Recognition of a TetR/AcrR-family regulator by an 80-residue minibinder

The surface considered here is mostly helical and rich in aromatic and aliphatic side chains, with acidic residues among them. It belongs to a transcriptional regulator of the TetR/AcrR family from Methanobrevibacter; proteins of this family are typically DNA-binding repressors. The chain shown may be one domain of the full protein.

The structures are modelled, and every effect on binding is likewise a computed judgement, drawn from how a structure prediction model rated the interface; nothing here has been measured.

Target sequence: MKTQTKDKIFDTALDLFSKKGYDSVSVRTIASEVGIKESSIYNHYSSKKDILMSILNYFEEYFKGNPLDDENIRKLLEENPEEFYHQGSEMFKQQIFEEKILKIMKLIFVQMYQIDEVKEFFLREILGGSTDFWSDVFEILIQKNVIGSDCNPNKLAEMYFGFSMFKLWEIFLKYDDFPKAEIEIMFDEVEEYHKFLLDSVRADKNE

Starting binder sequence: KYYFFAYFFVKGFLIYLLKKKAEEEGVEYDEDFANDLVDYLLKVGLKHLTFDDVFDVYKKRDDLSYDEIIDYIEDLIKNN

This is the structural model for those sequences.
């Protein structure tokens, strides 16, 4: 009972925050939409801010290793960067449709200029996490002479992140309901652009 | 340090590698078990396990109960 009610509060608040904005949604409105008393919210969350922090922390997973230290993952990356990307992208796409990730991302986009905790999460986990990951990938590819040694891994990582954010921003601007077909097109377009960028810096180019 | 992207990308790679390794060794691929195994390993931390360890656990799927698999994984983590 407690866990199921807490999950209902989480999902309802996430939906309301992502559509209406954090400040325009009250704990009373959340309780009404769940079908419980406002006092029952406070059995599970200490405040509206506590609900928001729980939503932001939904992404936080305890992965203590560096996945790029695995010899098999590195071999795939070094031998077939496109398949490396495709497998990760397909899994990410699958998780979005089976979990509430797109709603959380939209909440972040809407609130990051207005709520310091959301801004800090975006800068650390979304911007920093993505650019650090891709920088590490590109450093490996430089070391293995897959891409040119004069390539700036941080700048290429920023280009990877920037186009992804542009396409995601377009989805959030155009649609309220996250249509599956448009999300799939977005992933294909992002992958195509990233392939174009990678090809432009390959070590074997005679340009 | 990059938990959001690393979590999903690592899961995709581990699933891909399990499927590929199963095909190479002639082992039947069980998608549901592979997903459950990888999800568990990501939650408890894969820091000290190699992919070879992961595949060894996968091969024991028909011989061990869920709780026995968890115990086996915990022993692998302790010994690594």
């Amino acid at each position: 009972m407690k866990t199921q009610t807490k999950d209902k509060i989480f999902d309802t608040a996430l939906d309301l925050f992502s559509k209406k904005g954090y400040d325009s949604v009250s704990v009373r409105t959340i309780a009404s939409e769940v079908g419980i008393k406002e006092s029952s919210i406070y059995n599970h969350y200490s405040s509206k801010k506590d609900i928001l922090m729980s939503i932001l922390n939904y992404f936080e997973e305890y992965f203590k290793g560096n996945p790029l230290d695995d010899e098999n993952i590195r071999k795939l990356l070094e031998e077939n960067p496109e398949e490396f990307y495709h497998q990760g992208s397909e899994m990410f796409k699958q998780q979005i449709f089976e979990e509430k990730i797109l709603k959380i991302m939209k909440l972040i986009f809407v609130q990051m200029y207005q709520i310091d905790e959301v801004k800090e999460f975006f800068l650390r986990e979304i911007l920093g996490g993505s650019t650090d990951f891709w920088s590490d990938v590109f450093e490996i590819l430089i070391q293995k002479n897959v891409i040119g040694s004069d390539c700036n891994p941080n700048k290429l990582a920023e280009m990877y992140f920037g186009f992804s954010m542009f396409k995601l921003w377009e989805i959030f601007l155009k649609y309220d309901d996250f249509p599956k077909a448009e999300i799939e097109i977005m992933f294909d377009e992002v992958e195509e652009y990233h392939k174009f960028l990678l090809d432009s810096v390959r070590a074997d180019k005679n340009e | 340090k990059y938990y959001f992207f690393a979590y999903f990308f690592v899961k995709g790679f581990l699933i891909y590698l399990l499927k590929k390794k199963a095909e190479e060794e002639g082992v039947e691929y069980d998608e549901d078990f592979a997903n459950d195994l990888v999800d568990y390993l990501l939650k408890v931390g894969l820091k000290h396990l190699t992919f070879d360890d992961v595949f060894d656990v996968y091969k024991k799927r028909d011989d061990l109960s869920y709780d026995e698999i968890i115990d086996y994984i915990e022993d692998l983590i302790k010994n690594n």

The starting binder lays its first helix, residues 4 to 17, along this surface, with loop residues 1 to 3 leading into it. Binder Phe4, Phe5 and Phe8 meet target Phe92, while binder Phe9 reaches target Gly88, Ser89 and Trp134. Further along, binder Phe13 and Tyr16 approach target Leu76 and Gln87. Each variant below alters the current lead, which at first is this starting design.

Variant 1 makes one change, Phe13→Ile, in the middle of the binder's first helix. Phe13 sits against target Ile73, Leu76, Phe84 and Gln87. The change is computed to be strongly favorable, and Ile13 is carried forward in the new lead. Isoleucine touches the same four residues, while binder Phe9 gains target Phe84 and binder Phe8 gives up Ile101. A smaller aliphatic side chain probably suits this mostly greasy site better than a bulky ring, though the contacts alone do not account for so large a gain.

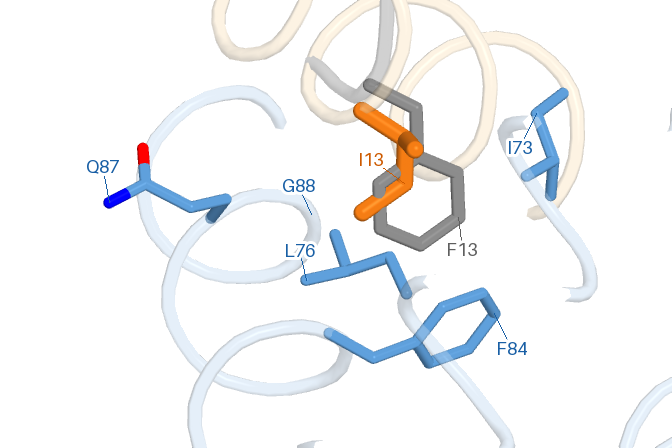
Phe13→Ile, with the old side chain in gray, the new one in orange and target residues Ile73, Leu76, Phe84, Gln87 and Gly88 in blue. Dashes in these pictures mark polar contacts in a single prediction; only those that persist from model to model count as bonds in the text.

Variant 2 combines Tyr2→Lys + Phe4→Ile + Ile15→Lys. In the current lead, Tyr2 lies in the loop against target Glu61, Tyr62 and Phe63; Phe4 meets Phe59 and Phe92, and Ile15 rests on Met91. Predicted affinity is essentially unchanged, so none of the three is adopted. Lys2 forms a salt bridge with Glu60, and its backbone hydrogen-bonds to Glu125. Ile4 keeps Phe59 and adds Phe121 and Glu125 but leaves Phe92, while Lys15 still touches Met91. New charge pairing may be offset by lost aromatic contact, but the set does not separate the effects.

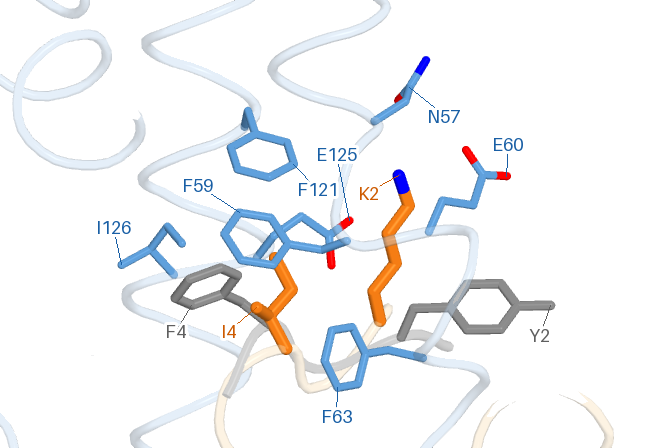
Tyr2→Lys and Phe4→Ile beside target residues Asn57, Phe59, Glu60, Phe63, Phe121, Glu125 and Ile126.

Variant 3 tests Gly12→His in the first helix. Gly12, which has no side chain beyond hydrogen, only just reaches target Gln87 and Met91. The modelled interface deteriorates sharply, and glycine stays in the lead. His12 does gain a hydrogen bond to Gln87 and contacts with Glu90 and Met91, but the whole binder shifts. Binder Phe8 loses Phe92 and binder Phe9 loses Tyr85. The likely reason is size: the added ring appears to cost more in neighboring contacts than it earns itself.

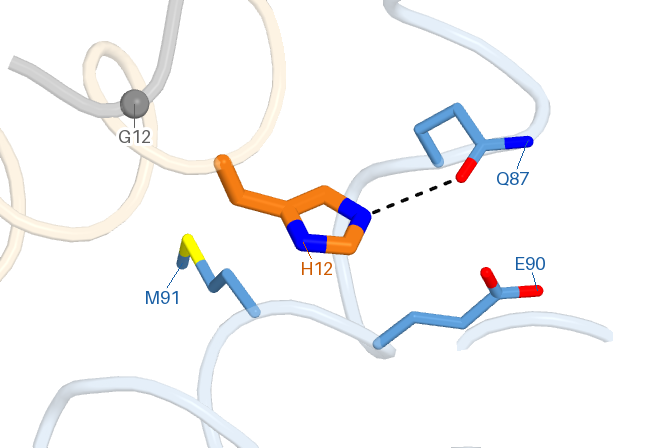
Gly12→His near target residues Gln87, Glu90 and Met91.

Variant 4 brings together Tyr2→Lys + Phe9→Ser + Ile13→Lys + Lys43→Glu. Tyr2 contacts target Glu61, Tyr62 and Phe63. Phe9 is surrounded by Phe84, Tyr85, Gly88, Ser89, Phe133 and Trp134, and Ile13 by Ile73, Leu76, Phe84 and Gln87. Lys43, in the second helix, comes only marginally near Tyr62 and Lys64. This set is predicted to destabilize the complex severely, and the current lead is retained. The model offers no dependable placement for the new side chains, so their contacts cannot be read. Small polar serine and charged lysine are plausible liabilities at greasy positions, but the combination leaves their shares unresolved.

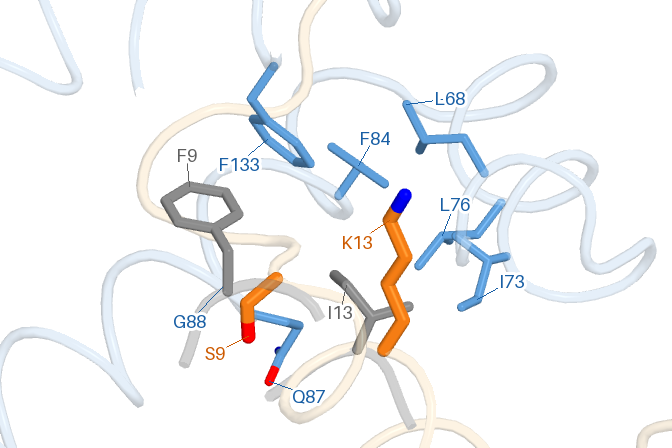
Phe9→Ser and Ile13→Lys, laid onto the earlier design's pose, with target residues Leu68, Ile73, Leu76, Phe84, Gln87, Gly88 and Phe133.

Variant 5 is Phe8→Tyr, which adds a single hydroxyl group to a ring in the first helix. Phe8 lies against target Phe92 and Gln95. The result is a poorer predicted binder, and Phe8 remains. Tyr8 holds on to Gln95 but no longer touches Phe92. The binder also moves, and contacts with Ile73 are lost at binder Ile13 and Leu14. The extra polarity probably sits poorly beside the aromatic Phe92.

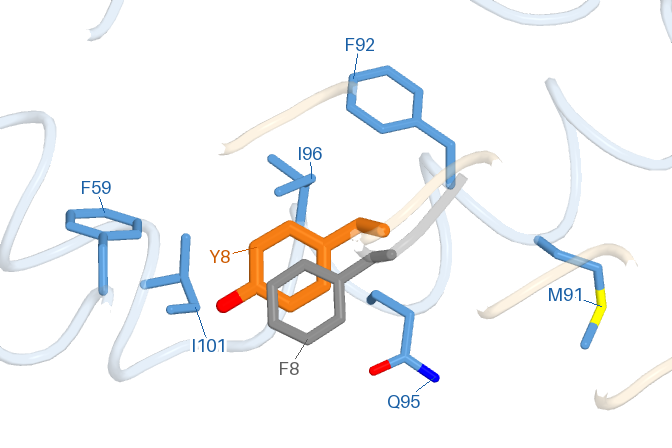
Phe8→Tyr among target residues Phe59, Met91, Phe92, Gln95, Ile96 and Ile101.

Variant 6 replaces another ring of the first helix, Phe9→His. Phe9 touches target Phe84, Tyr85, Gly88, Ser89, Phe133 and Trp134. Predicted affinity falls steeply, so the lead keeps phenylalanine. His9 retains all of those neighbors except Ser89, which means that contact count is not the main issue. Histidine is smaller and more polar than phenylalanine, and that may be what this aromatic setting tolerates badly.

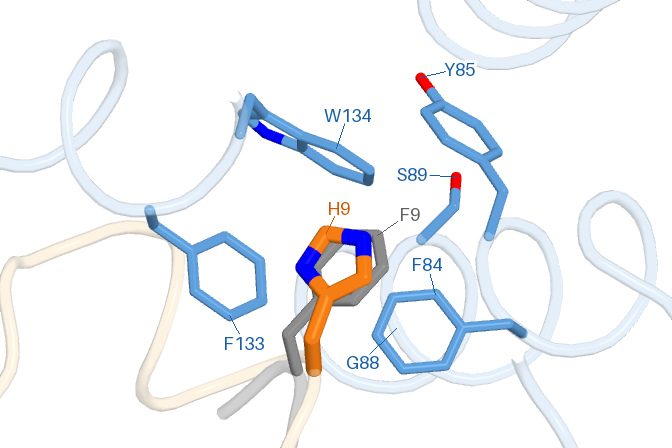
Phe9→His facing target residues Phe84, Tyr85, Gly88, Ser89, Phe133 and Trp134.

Variant 7 joins Tyr2→Met + Phe4→Leu + Tyr16→Phe + Leu17→Arg. Tyr2 contacts target Glu61, Tyr62 and Phe63, and Phe4 contacts Phe59 and Phe92. Tyr16 lies on Leu76, Glu83 and Gln87, and Leu17 on Asn72 and Ile73. Together they are computed to be favorable, and all four pass into the new lead. Met2 now reaches Phe59, Glu60, Phe63, Phe121, Glu125 and Ile126, with a backbone hydrogen bond to Glu125. Leu4 meets Phe63 and Phe92, Phe16 keeps Glu83 and Gln87, and Arg17 forms salt bridges with Glu79 and Glu83. Pairing a positive side chain with two acids plausibly helps, but no single change can claim the gain.

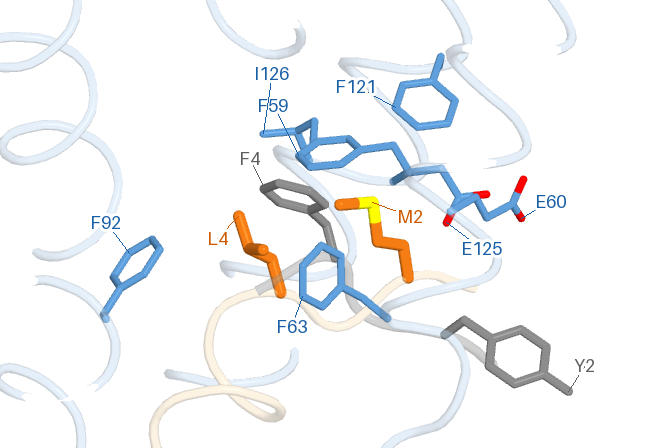
Tyr2→Met and Phe4→Leu around target residues Phe59, Glu60, Phe63, Phe92, Phe121, Glu125 and Ile126.

Variant 8 changes four positions of the first helix: Val10→Ser + Leu14→Ile + Phe16→His + Arg17→Leu. Val10 contacts target Pro67, Ile73 and Phe84; Leu14 contacts Ile73; Phe16 contacts Glu83 and Gln87; Arg17 is paired with Glu79 and Glu83. The variant is a far poorer predicted binder, and the lead does not change. The new side chains have no reliable modelled positions. Removing the charge of Arg17 would forfeit both salt bridges, which may contribute, but the other three changes are equally open to suspicion.

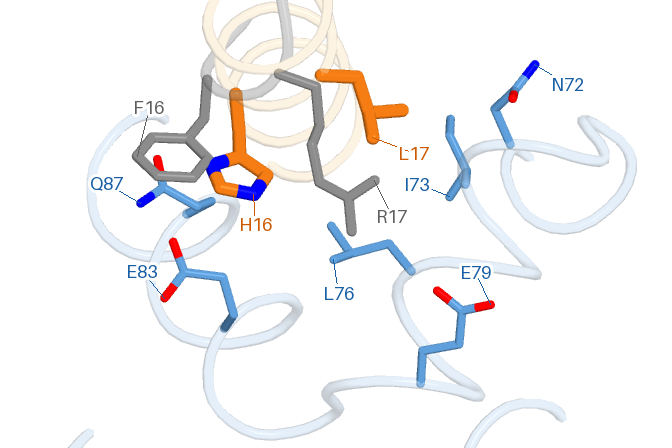
Phe16→His and Arg17→Leu near target residues Asn72, Ile73, Leu76, Glu79, Glu83 and Gln87.

Variant 9 moves to a loop outside the first helix with Thr50→Lys. Thr50 makes only marginal contact with target Asn72. The change is predicted to destabilize the complex greatly, and threonine is kept. No trustworthy placement emerges for Lys50, and the slight contact made by Thr50 does not explain an effect of this size.

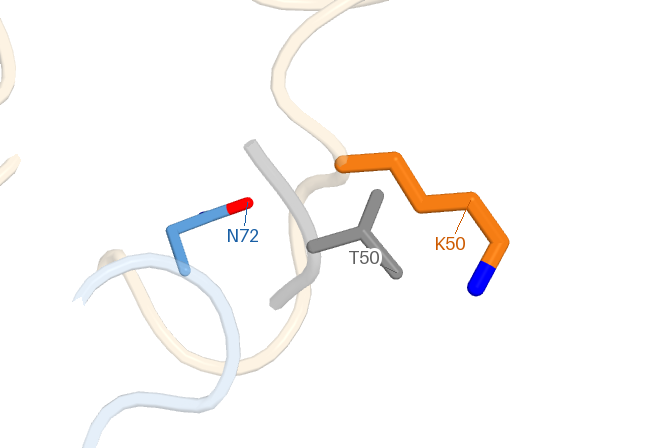
Thr50→Lys near target residue Asn72.

Variant 10 returns to the start of the first helix with Leu4→Lys. Leu4 rests on target Phe63 and Phe92. The modelled interface is much worse, and Leu4 stays. Lys4 turns to other partners: its side chain hydrogen-bonds to the backbone of Tyr58, forms a salt bridge with Glu61 and touches Phe59. The binder shifts, and binder Lys1 loses its salt bridge with Asp132. A charged side chain probably cannot replace greasy contact with the two phenylalanines, even when it finds an acid.

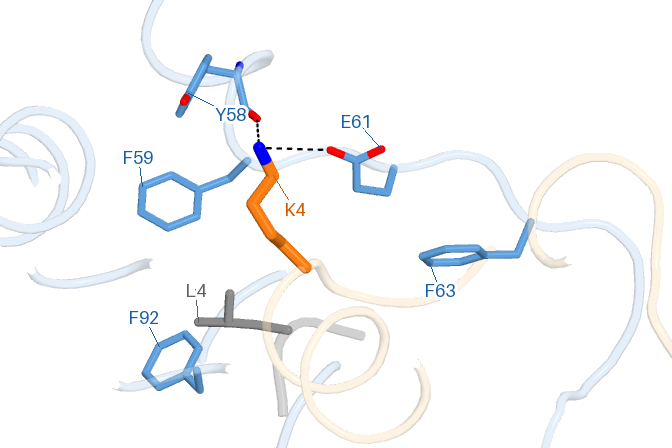
Leu4→Lys beside target residues Tyr58, Phe59, Glu61, Phe63 and Phe92.

Variant 11 makes Ile13→Lys on its own. Ile13 now lies against target Leu76, Glu83 and Phe84. The change is computed to be highly unfavorable, and isoleucine is retained. Lys13 keeps only Leu76, while binder Arg17 loses its salt bridge with Glu83 and binder Leu14 its contact with Ile73. Placing a charge at a largely greasy site is the probable cost.

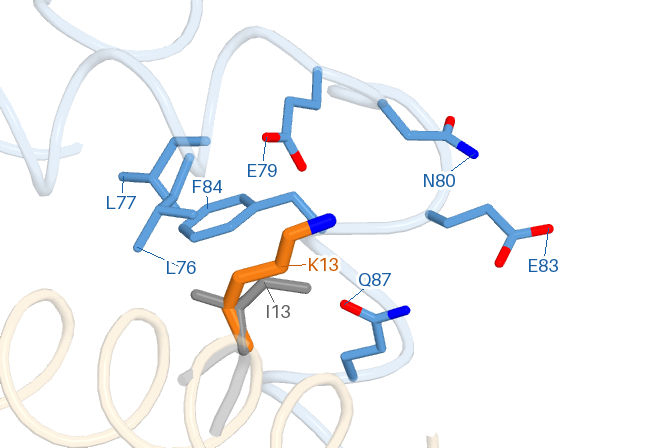
Ile13→Lys near target residues Leu76, Leu77, Glu79, Asn80, Glu83, Phe84 and Gln87.

Variant 12 combines Ala6→Trp + Phe8→Ile + Val10→Trp + Thr50→Leu. Ala6 touches target Pro67 and Phe133. Phe8 contacts Phe63, Met91, Phe92, Gln95 and Ile101, Val10 contacts Pro67, Ile73 and Phe84, and Thr50 is only marginally near Asn72. Predicted affinity drops a long way, leaving the lead as it is. The modelled positions are too uncertain to interpret. Two tryptophans add considerable bulk where small residues had fitted, a possible cause that this mixed set cannot confirm.

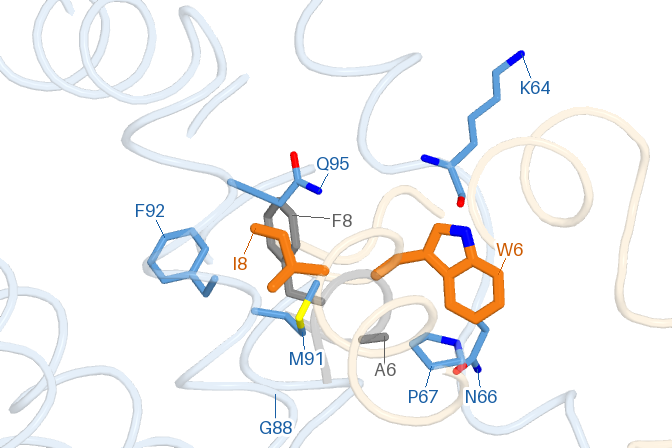
Ala6→Trp and Phe8→Ile with target residues Lys64, Asn66, Pro67, Gly88, Met91, Phe92 and Gln95.

Variant 13 is the single change Lys11→Leu in the first helix. Lys11 lies along target Met91. The outcome is a much poorer predicted binder, and Lys11 stays in place. Leu11 has no well-defined modelled contacts. Leucine beside methionine would not seem an obvious mismatch, so the contacts leave this result unexplained.

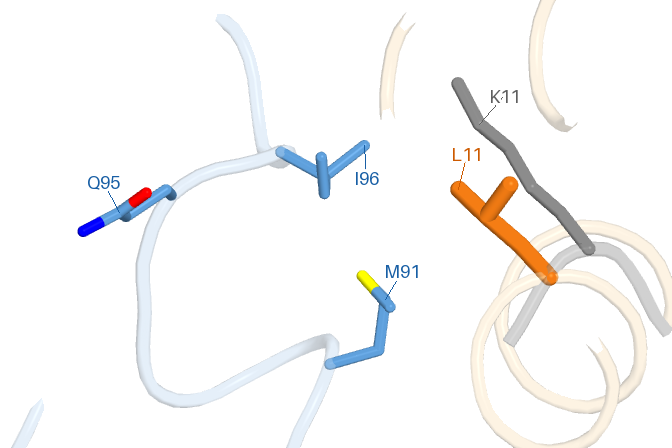
Lys11→Leu near target residues Met91, Gln95 and Ile96.

Variant 14 unites Lys1→His + Phe9→Ile + Gly12→Arg + Leu46→Ile. Lys1 has a salt bridge with target Asp132, a backbone-to-backbone hydrogen bond with Gly65 and contact with Gly129. Phe9 occupies its aromatic surroundings of Phe84, Tyr85, Phe133 and Trp134, also touching Gly88 and Ser89. Gly12 comes only slightly near Gln87, Gly88 and Met91, and loop residue Leu46 touches Asp70 and Ile73. The complex is predicted to be strongly destabilized, and the four changes are dropped. Their contacts cannot be resolved. Arginine's bulk in place of glycine is one plausible problem, though not an isolated one.

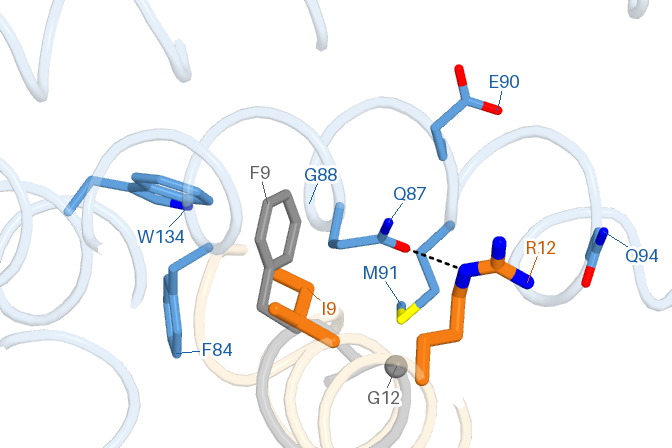
Phe9→Ile and Gly12→Arg near target residues Phe84, Gln87, Gly88, Glu90, Met91, Gln94 and Trp134.

Variant 15 consists of Phe5→Ala + Phe8→Leu + Lys11→Arg + Glu31→Gly. Phe5 contacts target Phe92, Ser130, Phe133 and Phe161; Phe8 contacts Phe63, Met91, Phe92, Gln95 and Ile101. Lys11 rests on Met91, and Glu31, in the second helix, is marginally near Gln94. The modelled interface deteriorates markedly, so the lead persists. No firm contacts can be assigned to the replacements. Alanine and leucine both offer less greasy surface than phenylalanine, which may matter here, but the set does not apportion the loss.

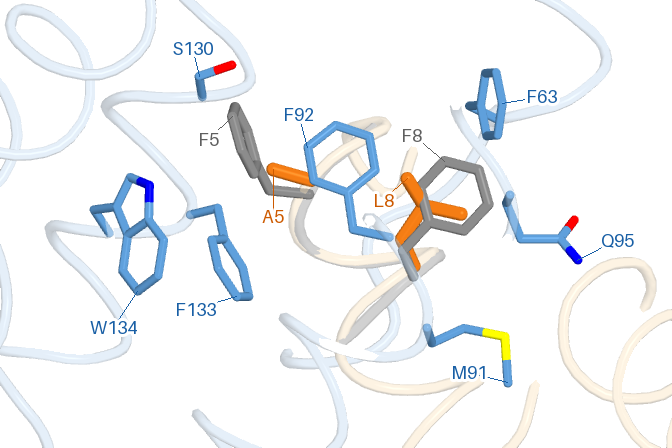
Phe5→Ala and Phe8→Leu, laid onto the earlier design's pose, with target residues Phe63, Met91, Phe92, Gln95, Ser130, Phe133 and Trp134.

Variant 16 applies Val10→Leu + Arg17→Met + Leu46→Gln. Val10 touches target Pro67, Ile73 and Phe84, Arg17 is salt-bridged to Glu79 and Glu83, and Leu46 lies on Asp70 and Ile73. The set is computed to be unfavorable, and the lead keeps all three original residues. Leu10 retains only Pro67, Gln46 has no steady partner, and Met17 exchanges its acids for Asn72, Ile73 and Leu76. Losing the charge pairing probably hurts, but the neighboring changes lose contacts too.

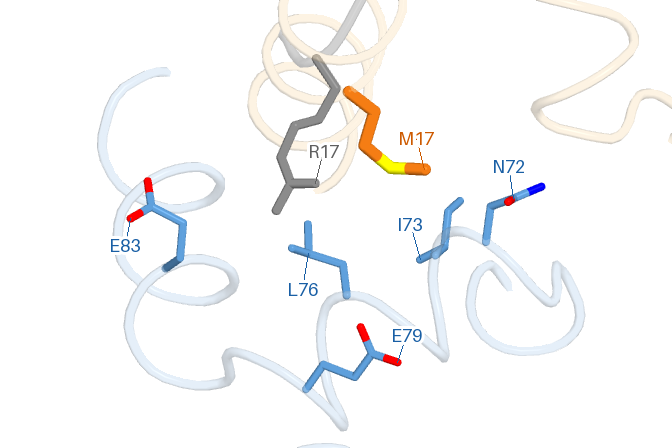
Arg17→Met near target residues Asn72, Ile73, Leu76, Glu79 and Glu83.

Variant 17 combines Phe5→Leu + Leu42→Ile + His48→Asn. Phe5 contacts target Phe92, Ser130, Phe133 and Phe161. Leu42, in the second helix, touches Pro67, and loop residue His48 is only marginally near Asp70. The result is a better predicted binder, and all three changes enter the new lead. Leu5 keeps Phe92, Ser130 and Phe133 and trades Phe161 for Trp134; Ile42 still touches Pro67, and Asn48 remains a marginal neighbor of Asp70 and Asn72. Leucine is smaller than phenylalanine but still greasy, which may suit this site, although the benefit belongs to the set as a whole.

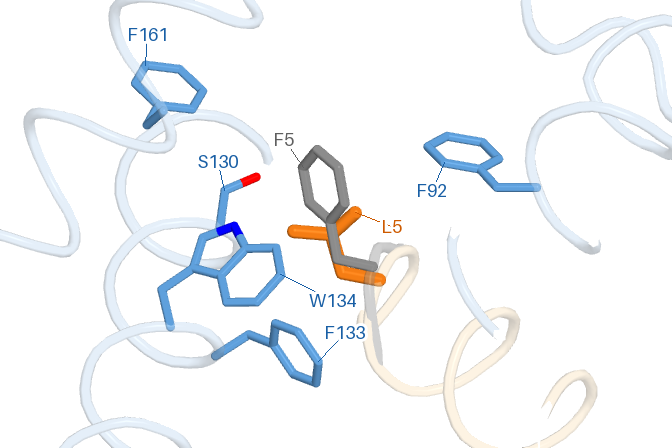
Phe5→Leu near target residues Phe92, Ser130, Phe133, Trp134 and Phe161.

The last lead, from variant 17, is the best design overall and a far better predicted binder than the starting one. It carries Tyr2→Met + Phe4→Leu + Phe5→Leu + Phe13→Ile + Tyr16→Phe + Leu17→Arg + Leu42→Ile + His48→Asn.

Final binder sequence: KMYLLAYFFVKGILIFRLKKKAEEEGVEYDEDFANDLVDYLIKVGLKNLTFDDVFDVYKKRDDLSYDEIIDYIEDLIKNN

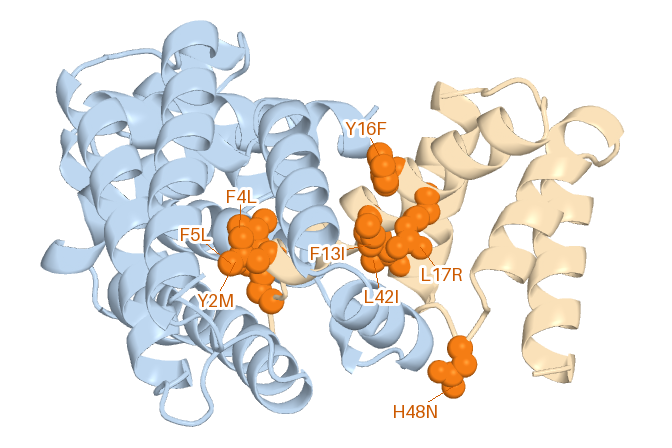
The whole final complex, with the target in pale blue, the binder in pale orange and the side chains that differ from the start as orange spheres.

What this target wants from a binder, as far as the predictions go, is a greasy first helix with charge placed selectively. Binder positions 4, 5, 8, 9 and 13 carry much of the interface. The predictions favor phenylalanine at 8 and 9: tyrosine at 8 and histidine at 9 each lose when tested alone. At 13 isoleucine is favored over phenylalanine, and lysine is strongly disfavored. Leucine is favored at 4 and 5 as part of successful sets, while lysine at 4 fails alone. Greasy character is thus not enough by itself; size matters too, and the larger ring is not always preferred.

Charge appears useful opposite target acids. Arg17 faces Glu79 and Glu83, and Lys1 pairs with Asp132, but the support comes from combined changes. At position 2, methionine belongs to a favorable set, whereas lysine appears in one neutral set and one poor one.

The predictions also favor leaving Gly12, Lys11 and Thr50 alone. Histidine at 12, leucine at 11 and lysine at 50 each bring a large predicted loss, the last two without a clear explanation in the contacts. Small Ala6 and Val10 are best kept for now, since their replacements occur only in poorer sets. The main things to avoid are lysine among the greasy contacts at 4 and 13, added polarity at 8 and 9, and a bulky side chain at 12.